# Designing a minibinder for a bacterial DUF904 protein

The binder covers one face of a helix near the N-terminus of a bacterial DUF904 domain-containing protein, where a stripe of hydrophobic side chains runs between charged edges.

Target sequence: MTLGNDRIKKKFDDIDDKIDLMMECCQSLQSENKVLLLRIETLKADLDGKITAETDNSEQEAVIQSKIEGLFLKLDTFSTGQNKTESSNL

Starting binder, a 92-residue design with three helices: SDALERKLERGLDKVLREIERVFEADDISEAIRRLQEISDSLYDLYMSVERSGSDEVAREYARMLRRAYRRVKRIYDAVAAAKALAAALLSP

The two are predicted to dock like this:
Amino acid sequence: MTLGNDRIKKKFDDIDDKIDLMMECCQSLQSENKVLLLRIETLKADLDGKITAETDNSEQEAVIQSKIEGLFLKLDTFSTGQNKTESSNL
Amino acid sequence: SDALERKLERGLDKVLREIERVFEADDISEAIRRLQEISDSLYDLYMSVERSGSDEVAREYARMLRRAYRRVKRIYDAVAAAKALAAALLSP
Repeated sequence: MTLGNDRIKKKFDDIDDKIDLMMECCQSLQSENKVLLLRIETLKADLDGKITAETDNSEQEAVIQSKIEGLFLKLDTFSTGQNKTESSNL
Repeated sequence: SDALERKLERGLDKVLREIERVFEADDISEAIRRLQEISDSLYDLYMSVERSGSDEVAREYARMLRRAYRRVKRIYDAVAAAKALAAALLSP
């Protein structure tokens, strides 16, 4: 920018730099979120296999579901980086 | 004009402070609220510059404000989508 006030130009440059940083943080968190989603799908599949092998697992499901919910709450923040199944038996 | 530039300086300082609040947010809902505040502040500054005139300097400031506004909106949309996905995964 070659026109206008140098102080204003510097403030726009500072804003651009901070927006770039926010975009980089957002992209990094999206990448981590993709990895965590794949891990959650794997864990849900493993849990379903165990539920099929056992006749009464509703207590285990509640504990696992609570842990999954806690993990997703942590993923909701910019600073912590950035989802398990369900199944009702039967 | 000096009046427009003083208003713009104060407004850009406000935007810089609002951006710091996004980095300090404790949860995604707070981050979304802070991003909306930044978007509103940039829109208000854009409208003020558009009302003040159409000389080359004013047009340059308006272009820079519009660019910043669009980029903040993209970040807002990305963060809101992440919140919606997390909510869907926690649903029964």

At the start, binder helices 1 and 3 enclose target Ile8, Phe12, Ile15, Ile19 and Met22, with salt bridges on either side. All complexes here are models, and the binding outcomes are predicted from them, not measured. Each candidate adds mutations to the template, the best binder so far, and is compared with it.

## 1. L4M, I28L, M64E, A82D

Q: Binder Met64 rests against target Phe12, while binder Leu4, Ile28 and Ala82 make no lasting contact. What do these four mutations do?

A: Predicted affinity is higher, and this candidate becomes the template. The binder settles differently: its Leu28 meets target Leu29 and Asn33, and its Asp82 hydrogen-bonds to target Gln30. Binder Glu64 touches target Met1 and Phe12, Met4 stays free, and binder Leu35 and Ile38 now reach target Met22. A longer grip along the helix probably helps, though no single mutation can be credited.

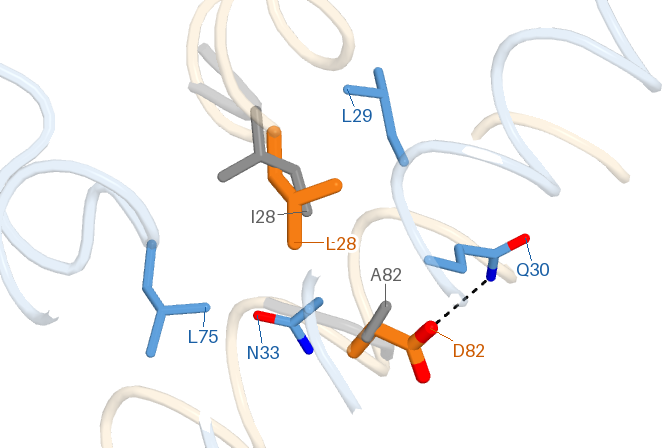
I28L and A82D near target Leu29, Gln30, Asn33 and Leu75, with the old binder overlaid on the new pose, old side chains gray, new ones orange and target residues blue. Dashes in these pictures mark polar contacts in a single prediction; the text follows the consensus of the predictions, so the two can differ.

## 2. F23R, L28R, I38A, A86S

Q: Binder Phe23 covers target Leu21, Met22 and Cys25; binder Leu28 meets target Leu29 and Asn33; binder Ile38 and Ala86 touch target Met22 and Leu37, respectively. How do their replacements fare?

A: The calculation disfavors them, so the template stays. Binder Arg23 only grazes target Leu21, and the other new residues lose contact. Stripping nonpolar cover from a hydrophobic stripe is the likely cost.

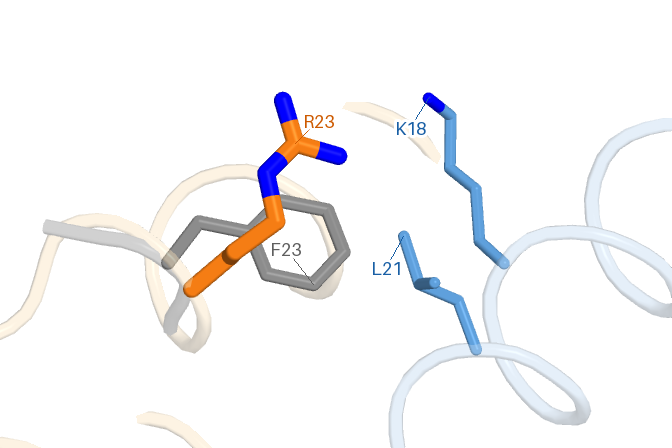
F23R near target Lys18 and Leu21, with the old binder overlaid on the new pose.

## 3. E9Q, A31M, E60R, L90T

Q: Binder Glu9 pairs with target Arg7, and binder Glu60 hydrogen-bonds to the backbone of target Thr2 and Leu3. Binder Ala31 brushes target Leu29, and binder Leu90 contacts target Ile40. What follows when all four change?

A: Predicted affinity is lower, and the candidate is dropped. Binder Gln9 loses the salt bridge, Arg60 and Met31 lose contact, and Thr90 meets target Phe72 as the binder repositions. Losing acidic anchors near the target's N-terminus may be responsible.

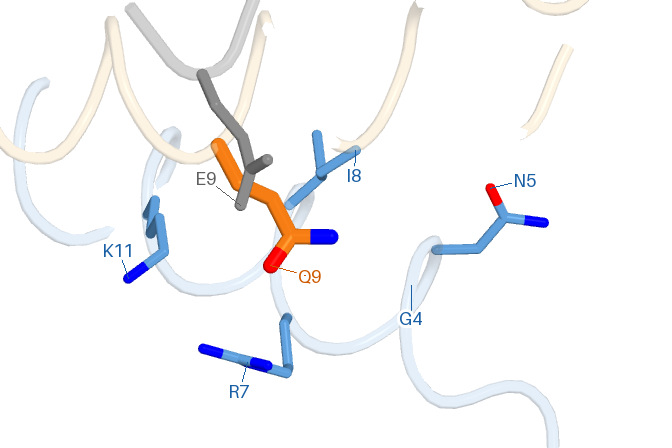
E9Q beside target Gly4, Asn5, Arg7, Ile8 and Lys11.

## 4. K7R, F23L, S29A, A87R

Q: Of these binder residues, only Phe23 holds the target, at Leu21, Met22 and Cys25. What is the effect?

A: Predicted affinity is about the same, leaving the template in place. Binder Leu23 retains target Leu21 and Met22 but not Cys25, and the others remain free. A smaller hydrophobic side chain seems sufficient.

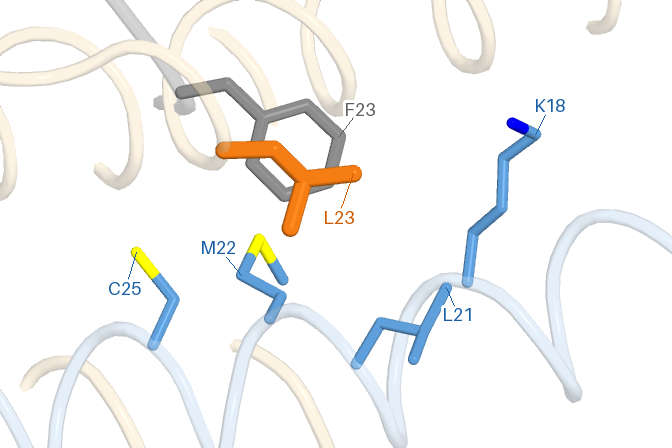
F23L beside target Lys18, Leu21, Met22 and Cys25.

## 5. S29H

Q: Binder Ser29, in helix 2, has no stable target partner. What does histidine do?

A: The calculation has no clear preference, and serine stays. Histidine finds no partner either.

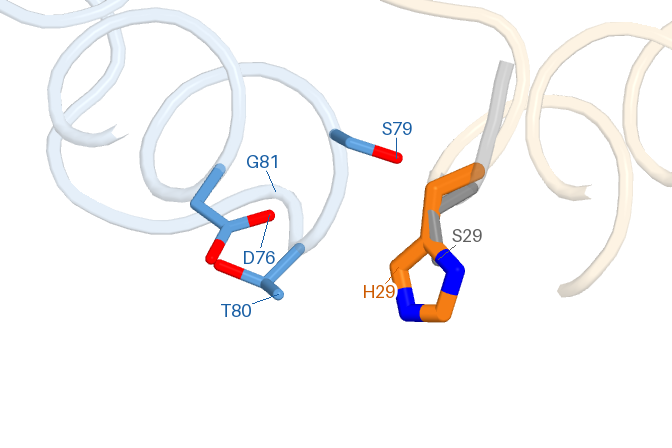
S29H with target Asp76, Ser79, Thr80 and Gly81.

## 6. K83N

Q: Binder Lys83, in helix 3, does not engage the target. Does removing its charge matter?

A: Predicted affinity hardly moves, and the mutation is left out. Asparagine is equally unengaged.

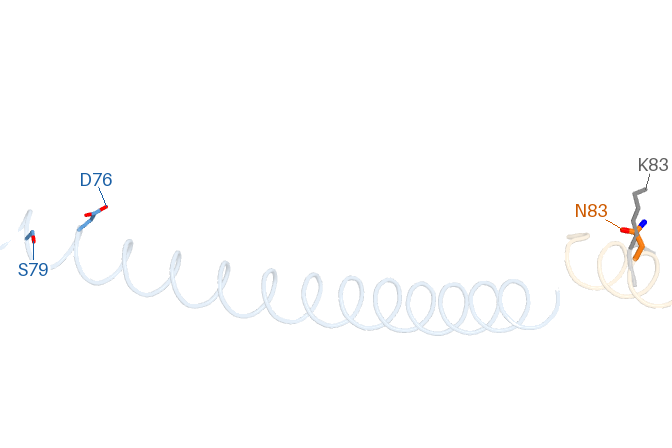
K83N with target Asp76 and Ser79.

## 7. D26R

Q: Binder Asp26, in the loop after helix 1, just brushes target Leu29. What does reversing its charge do?

A: The calculation favors it, and D26R joins the template. Arginine also only brushes target Leu29, while binder Glu64 now lies near the like-charged target Asp16. The mutation alone brings the gain, but these contacts do not explain why.

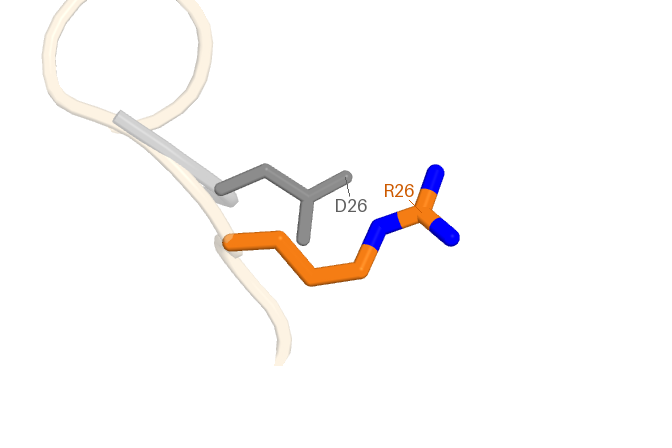
D26R, with no target residue near enough to draw.

## 8. A86E

Q: Binder Ala86 sits against target Leu37. How does glutamate compare?

A: Predicted affinity is essentially level, so alanine remains. Binder Glu86 keeps target Leu37 and hydrogen-bonds to target Asn33. An exposed hydrogen bond may merely replace one with water.

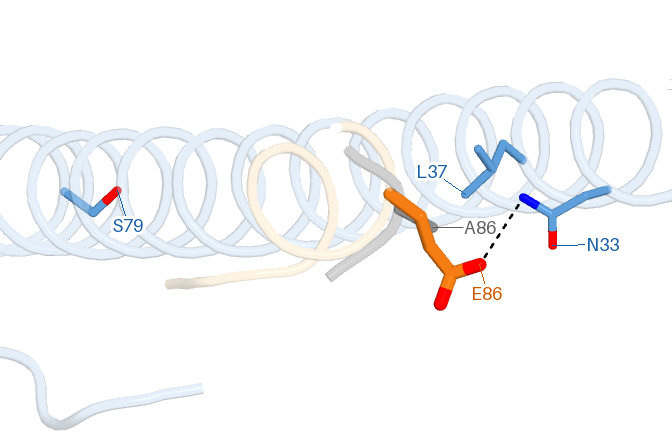
A86E beside target Asn33, Leu37 and Ser79.

## 9. L28Q, V57A, R70E, D82A

Q: Binder Leu28 lies against target Leu29, Gln30 and Asn33, and binder Asp82 hydrogen-bonds to that Gln30. Binder Val57 touches target Gly4, while binder Arg70 is free. What happens on replacing them?

A: Predicted affinity is far lower, and the template stands. Binder Gln28, Ala57 and Glu70 hold nothing, and Ala82 only skims target Asn33. The binder moves, its Leu35 and Ile38 leaving target Met22. Much of the first candidate's added interface disappears, which plausibly explains the drop.

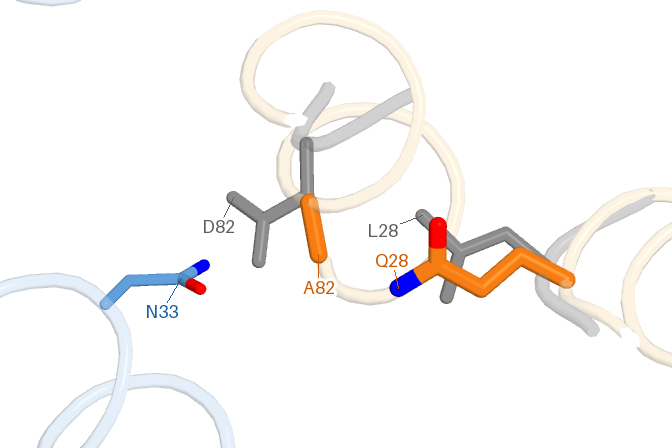
L28Q and D82A near target Asn33, with the old binder overlaid on the new pose.

## 10. E56D, R66L, D82Y, A86L

Q: Binder Glu56, Asp82 and Ala86 contact target Leu3, Gln30 and Leu37, respectively, and binder Arg66 has no partner. How does this set fare?

A: It is strongly disfavored by the calculation and discarded. Binder Tyr82 hydrogen-bonds to target Asn33 instead of Gln30, Asp56 scarcely reaches target Leu3, and neither new leucine engages. In the altered pose, binder Leu28 loses target Leu29 and Gln30. The bulkier residues may pry this end apart.

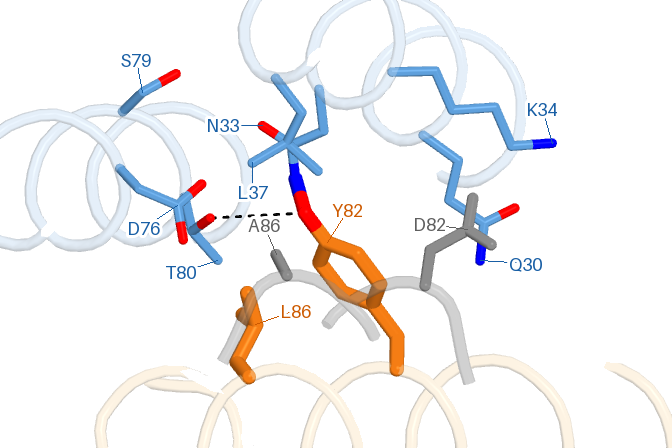
D82Y and A86L with target Gln30, Asn33, Lys34, Leu37, Asp76, Ser79 and Thr80.

## 11. D27S, E56P, K73V, L85E

Q: Binder Asp27 grazes target Leu29, binder Glu56 contacts target Leu3, and binder Lys73 and Leu85 are free. What do these mutations change?

A: Predicted affinity is similar, and none is kept. Binder Ser27 and Pro56 touch the same partners lightly, and the others stay free. Close contact from position 56 appears dispensable.

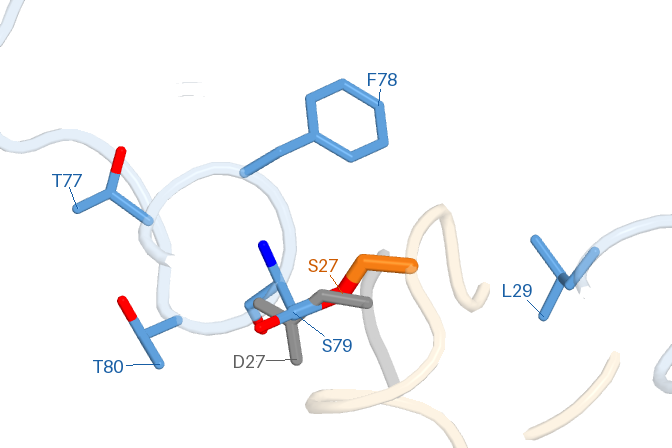
D27S with target Leu29, Thr77, Phe78, Ser79 and Thr80.

## 12. E37A

Q: Binder Glu37, in helix 2, lies outside the interface. What does alanine do?

A: The calculation is indifferent, and glutamate stays. Alanine makes no target contact either.

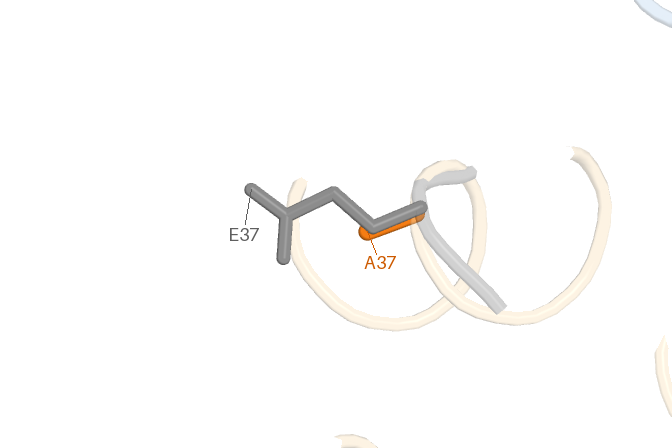
E37A, with no target residue within drawing range.

## 13. F23M

Q: Binder Phe23 covers target Leu21, Met22 and Cys25. How does flexible methionine compare?

A: The two are about equal in predicted affinity, so phenylalanine stays. Methionine reaches the same residues, suggesting that an aromatic ring is unnecessary. Binder Glu60 releases target Leu3 without evident cost.

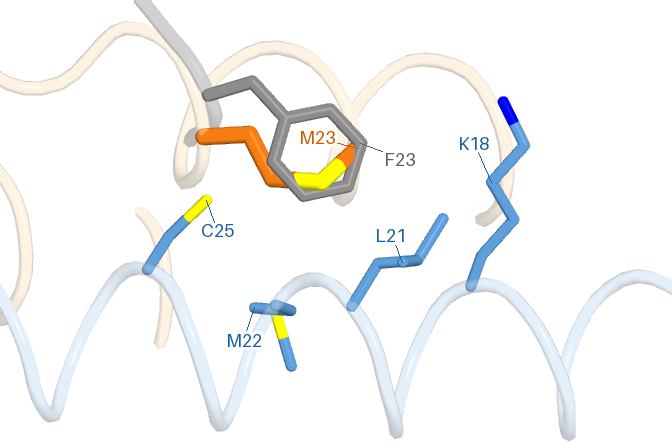
F23M beside target Lys18, Leu21, Met22 and Cys25.

## 14. L85I

Q: Binder Leu85, in helix 3, has no lasting target contact. Does its isomer behave differently?

A: Predicted affinity shows no real change, nor does the template. Isoleucine also stays clear of the target.

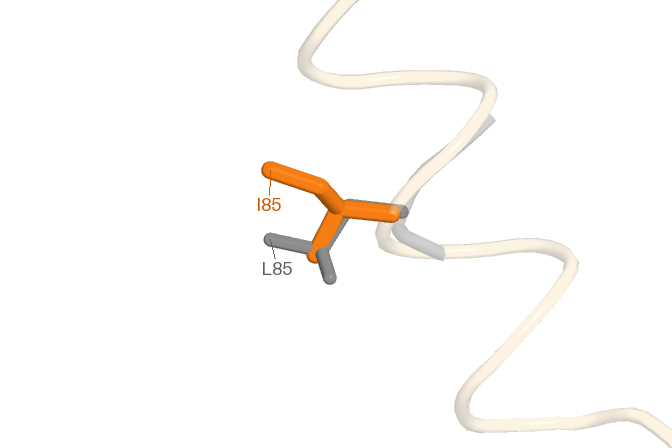
L85I, with no target residue close enough to show.

## 15. D13G, Y43R, E64R, A86D

Q: Binder Asp13 pairs with target Lys11, and binder Glu64 touches target Met1 and Phe12 near target Asp16. Binder Ala86 meets target Leu37, and binder Tyr43 is free. What results from mutating them?

A: Predicted affinity is lower, and the candidate is set aside. Binder Arg64 forms salt bridges with target Asp13 and Asp16, binder Asp86 hydrogen-bonds to target Asn33, and Arg43 stays free. However, the target Lys11 bridge disappears, and binder Glu60 loses its backbone hydrogen bonds to the target. These losses, perhaps with glycine weakening helix 1, seem to outweigh the gains.

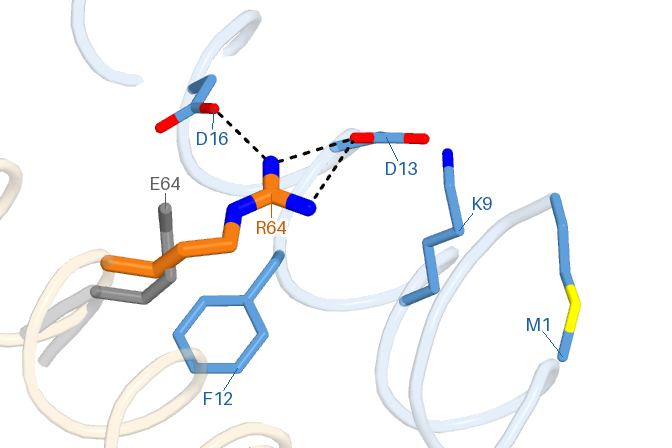
E64R beside target Met1, Lys9, Phe12, Asp13 and Asp16.

## 16. Y69W

Q: Binder Tyr69, in helix 3, has no regular target partner. What does a larger ring do?

A: It is neither favored nor disfavored by the calculation, and tyrosine stays. Tryptophan remains unengaged, though binder Leu28 and Leu90 pick up target Ser79 and Asp76, respectively.

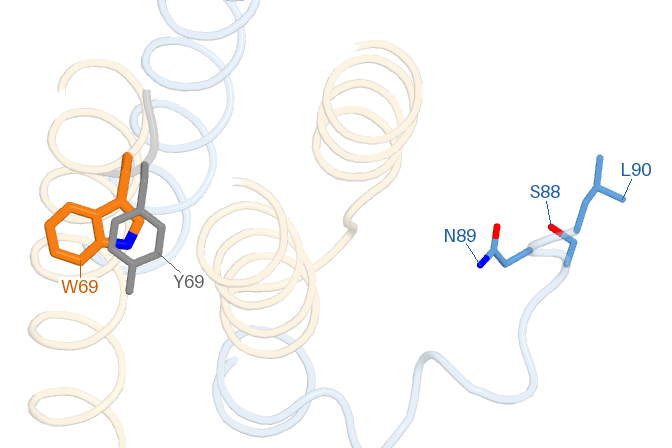
Y69W with target Ser88, Asn89 and Leu90.

## 17. E5M, S29F, Y61R, D82G

Q: Binder Tyr61 contacts target Met1, Gly4 and Ile8 and hydrogen-bonds to the target's Asn5 backbone. Binder Glu5 touches target Ile8, binder Asp82 bonds to target Gln30, and binder Ser29 is free. How does the combination fare?

A: The calculation disfavors it, and the template holds. Binder Met5 keeps target Ile8 and Phe29 is free. Binder Arg61 bonds to target Asn5 but approaches the like-charged target Lys9. Binder Gly82 loses its position's hydrogen bond, and Glu60 loses its backbone bonds to the target. Both ends of the interface probably suffer.

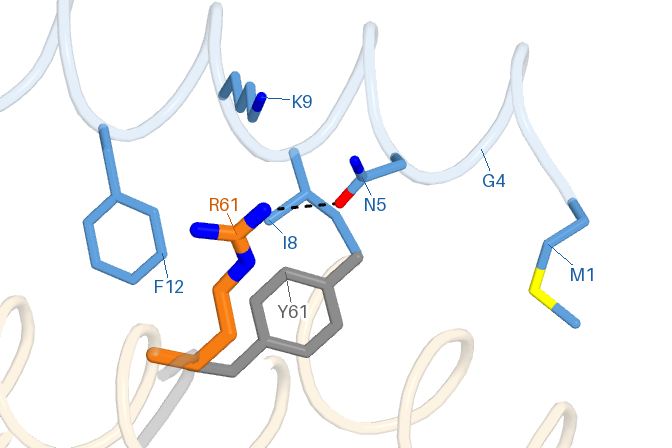
Y61R beside target Met1, Gly4, Asn5, Ile8, Lys9 and Phe12.

## 18. F23W

Q: Binder Phe23 lies over target Leu21, Met22 and Cys25. What does tryptophan do there?

A: Predicted affinity is comparable, and phenylalanine is retained. Tryptophan covers target Leu21 and Met22 but misses Cys25, so extra bulk apparently adds nothing.

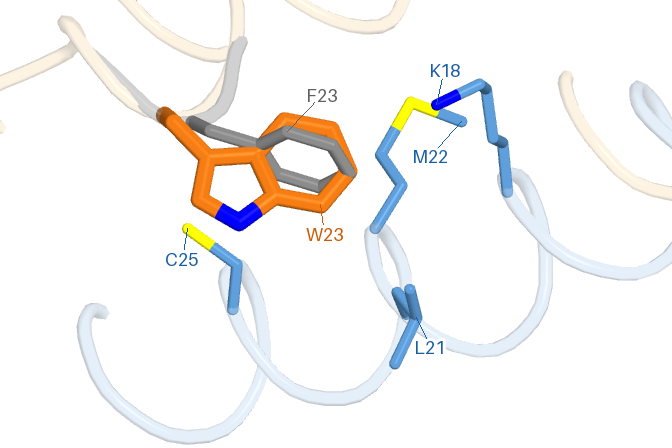
F23W beside target Lys18, Leu21, Met22 and Cys25.

## 19. F23M, D27S, Y76R, K83L

Q: Binder Phe23 covers target Leu21, Met22 and Cys25, binder Asp27 skims target Leu29, and binder Tyr76 and Lys83 are free. What do the four mutations do together?

A: Predicted affinity stays about where it was, and none is adopted. Binder Met23 preserves the contacts, and Arg76 stays free. Binder Ser27 hydrogen-bonds to the target's Phe78 backbone, and binder Leu83 touches target Ser79. These contacts outside the main site seem to contribute little.

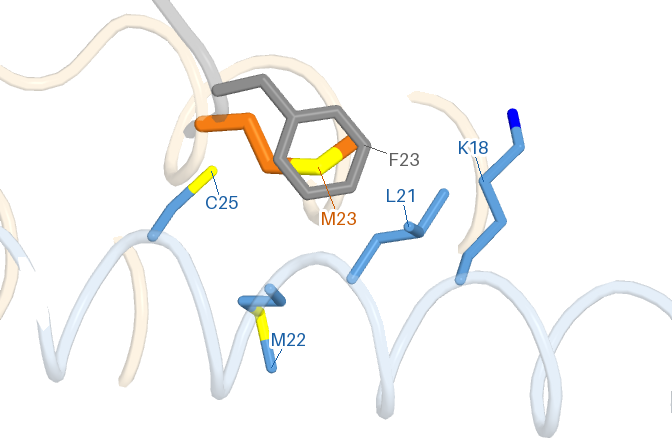
F23M with target Lys18, Leu21, Met22 and Cys25.

## What this target wants

The best design is candidate 7, carrying L4M, D26R, I28L, M64E and A82D. Its predicted affinity is far higher than the starting binder's, and its interface is modeled with confidence.

Final sequence: SDAMERKLERGLDKVLREIERVFEARDLSEAIRRLQEISDSLYDLYMSVERSGSDEVAREYARELRRAYRRVKRIYDAVAADKALAAALLSP

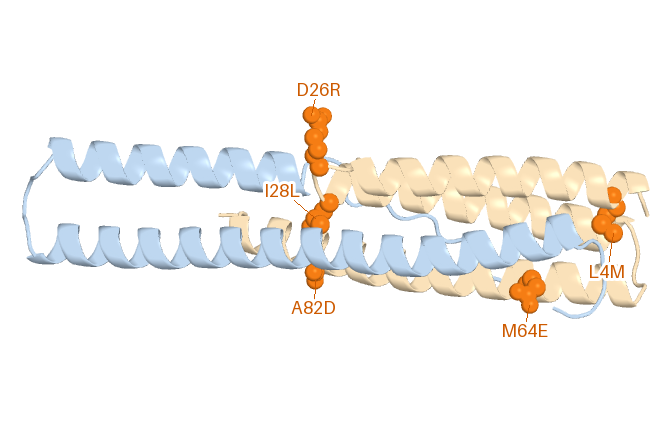
The final complex, with the target pale blue, the binder pale orange and side chains that differ from the start as orange spheres.

The predictions favor continuous nonpolar cover along the target helix. Binder Leu8, Leu12, Val15, Leu16, Ile19, Leu35, Ile38, Leu65, Val72 and Ile75 line the stripe from target Ile8 to Met23, though most are not varied here. Binder position 23 suits a hydrophobic side chain, with Phe, Leu, Met and Trp faring alike.

Along the edges, the favored design sets binder Glu9, Asp13 and Glu20 against target Arg7, Lys11 and Lys18, and binder Arg67 and Arg71 against the acidic patch of target Asp16 and Asp20. Binder Glu60 and Tyr61 hold the target's N-terminal backbone. At the other end, the predictions favor binder Leu28 against target Leu29, binder Asp82 bonded to target Gln30, and arginine at binder position 26.

The calculation argues against polar replacements for binder Phe23 or Leu28, and against giving up binder Asp82 or the N-terminal anchors, although that evidence comes from combined mutations. An added hydrogen bond or salt bridge does not by itself ensure higher predicted affinity.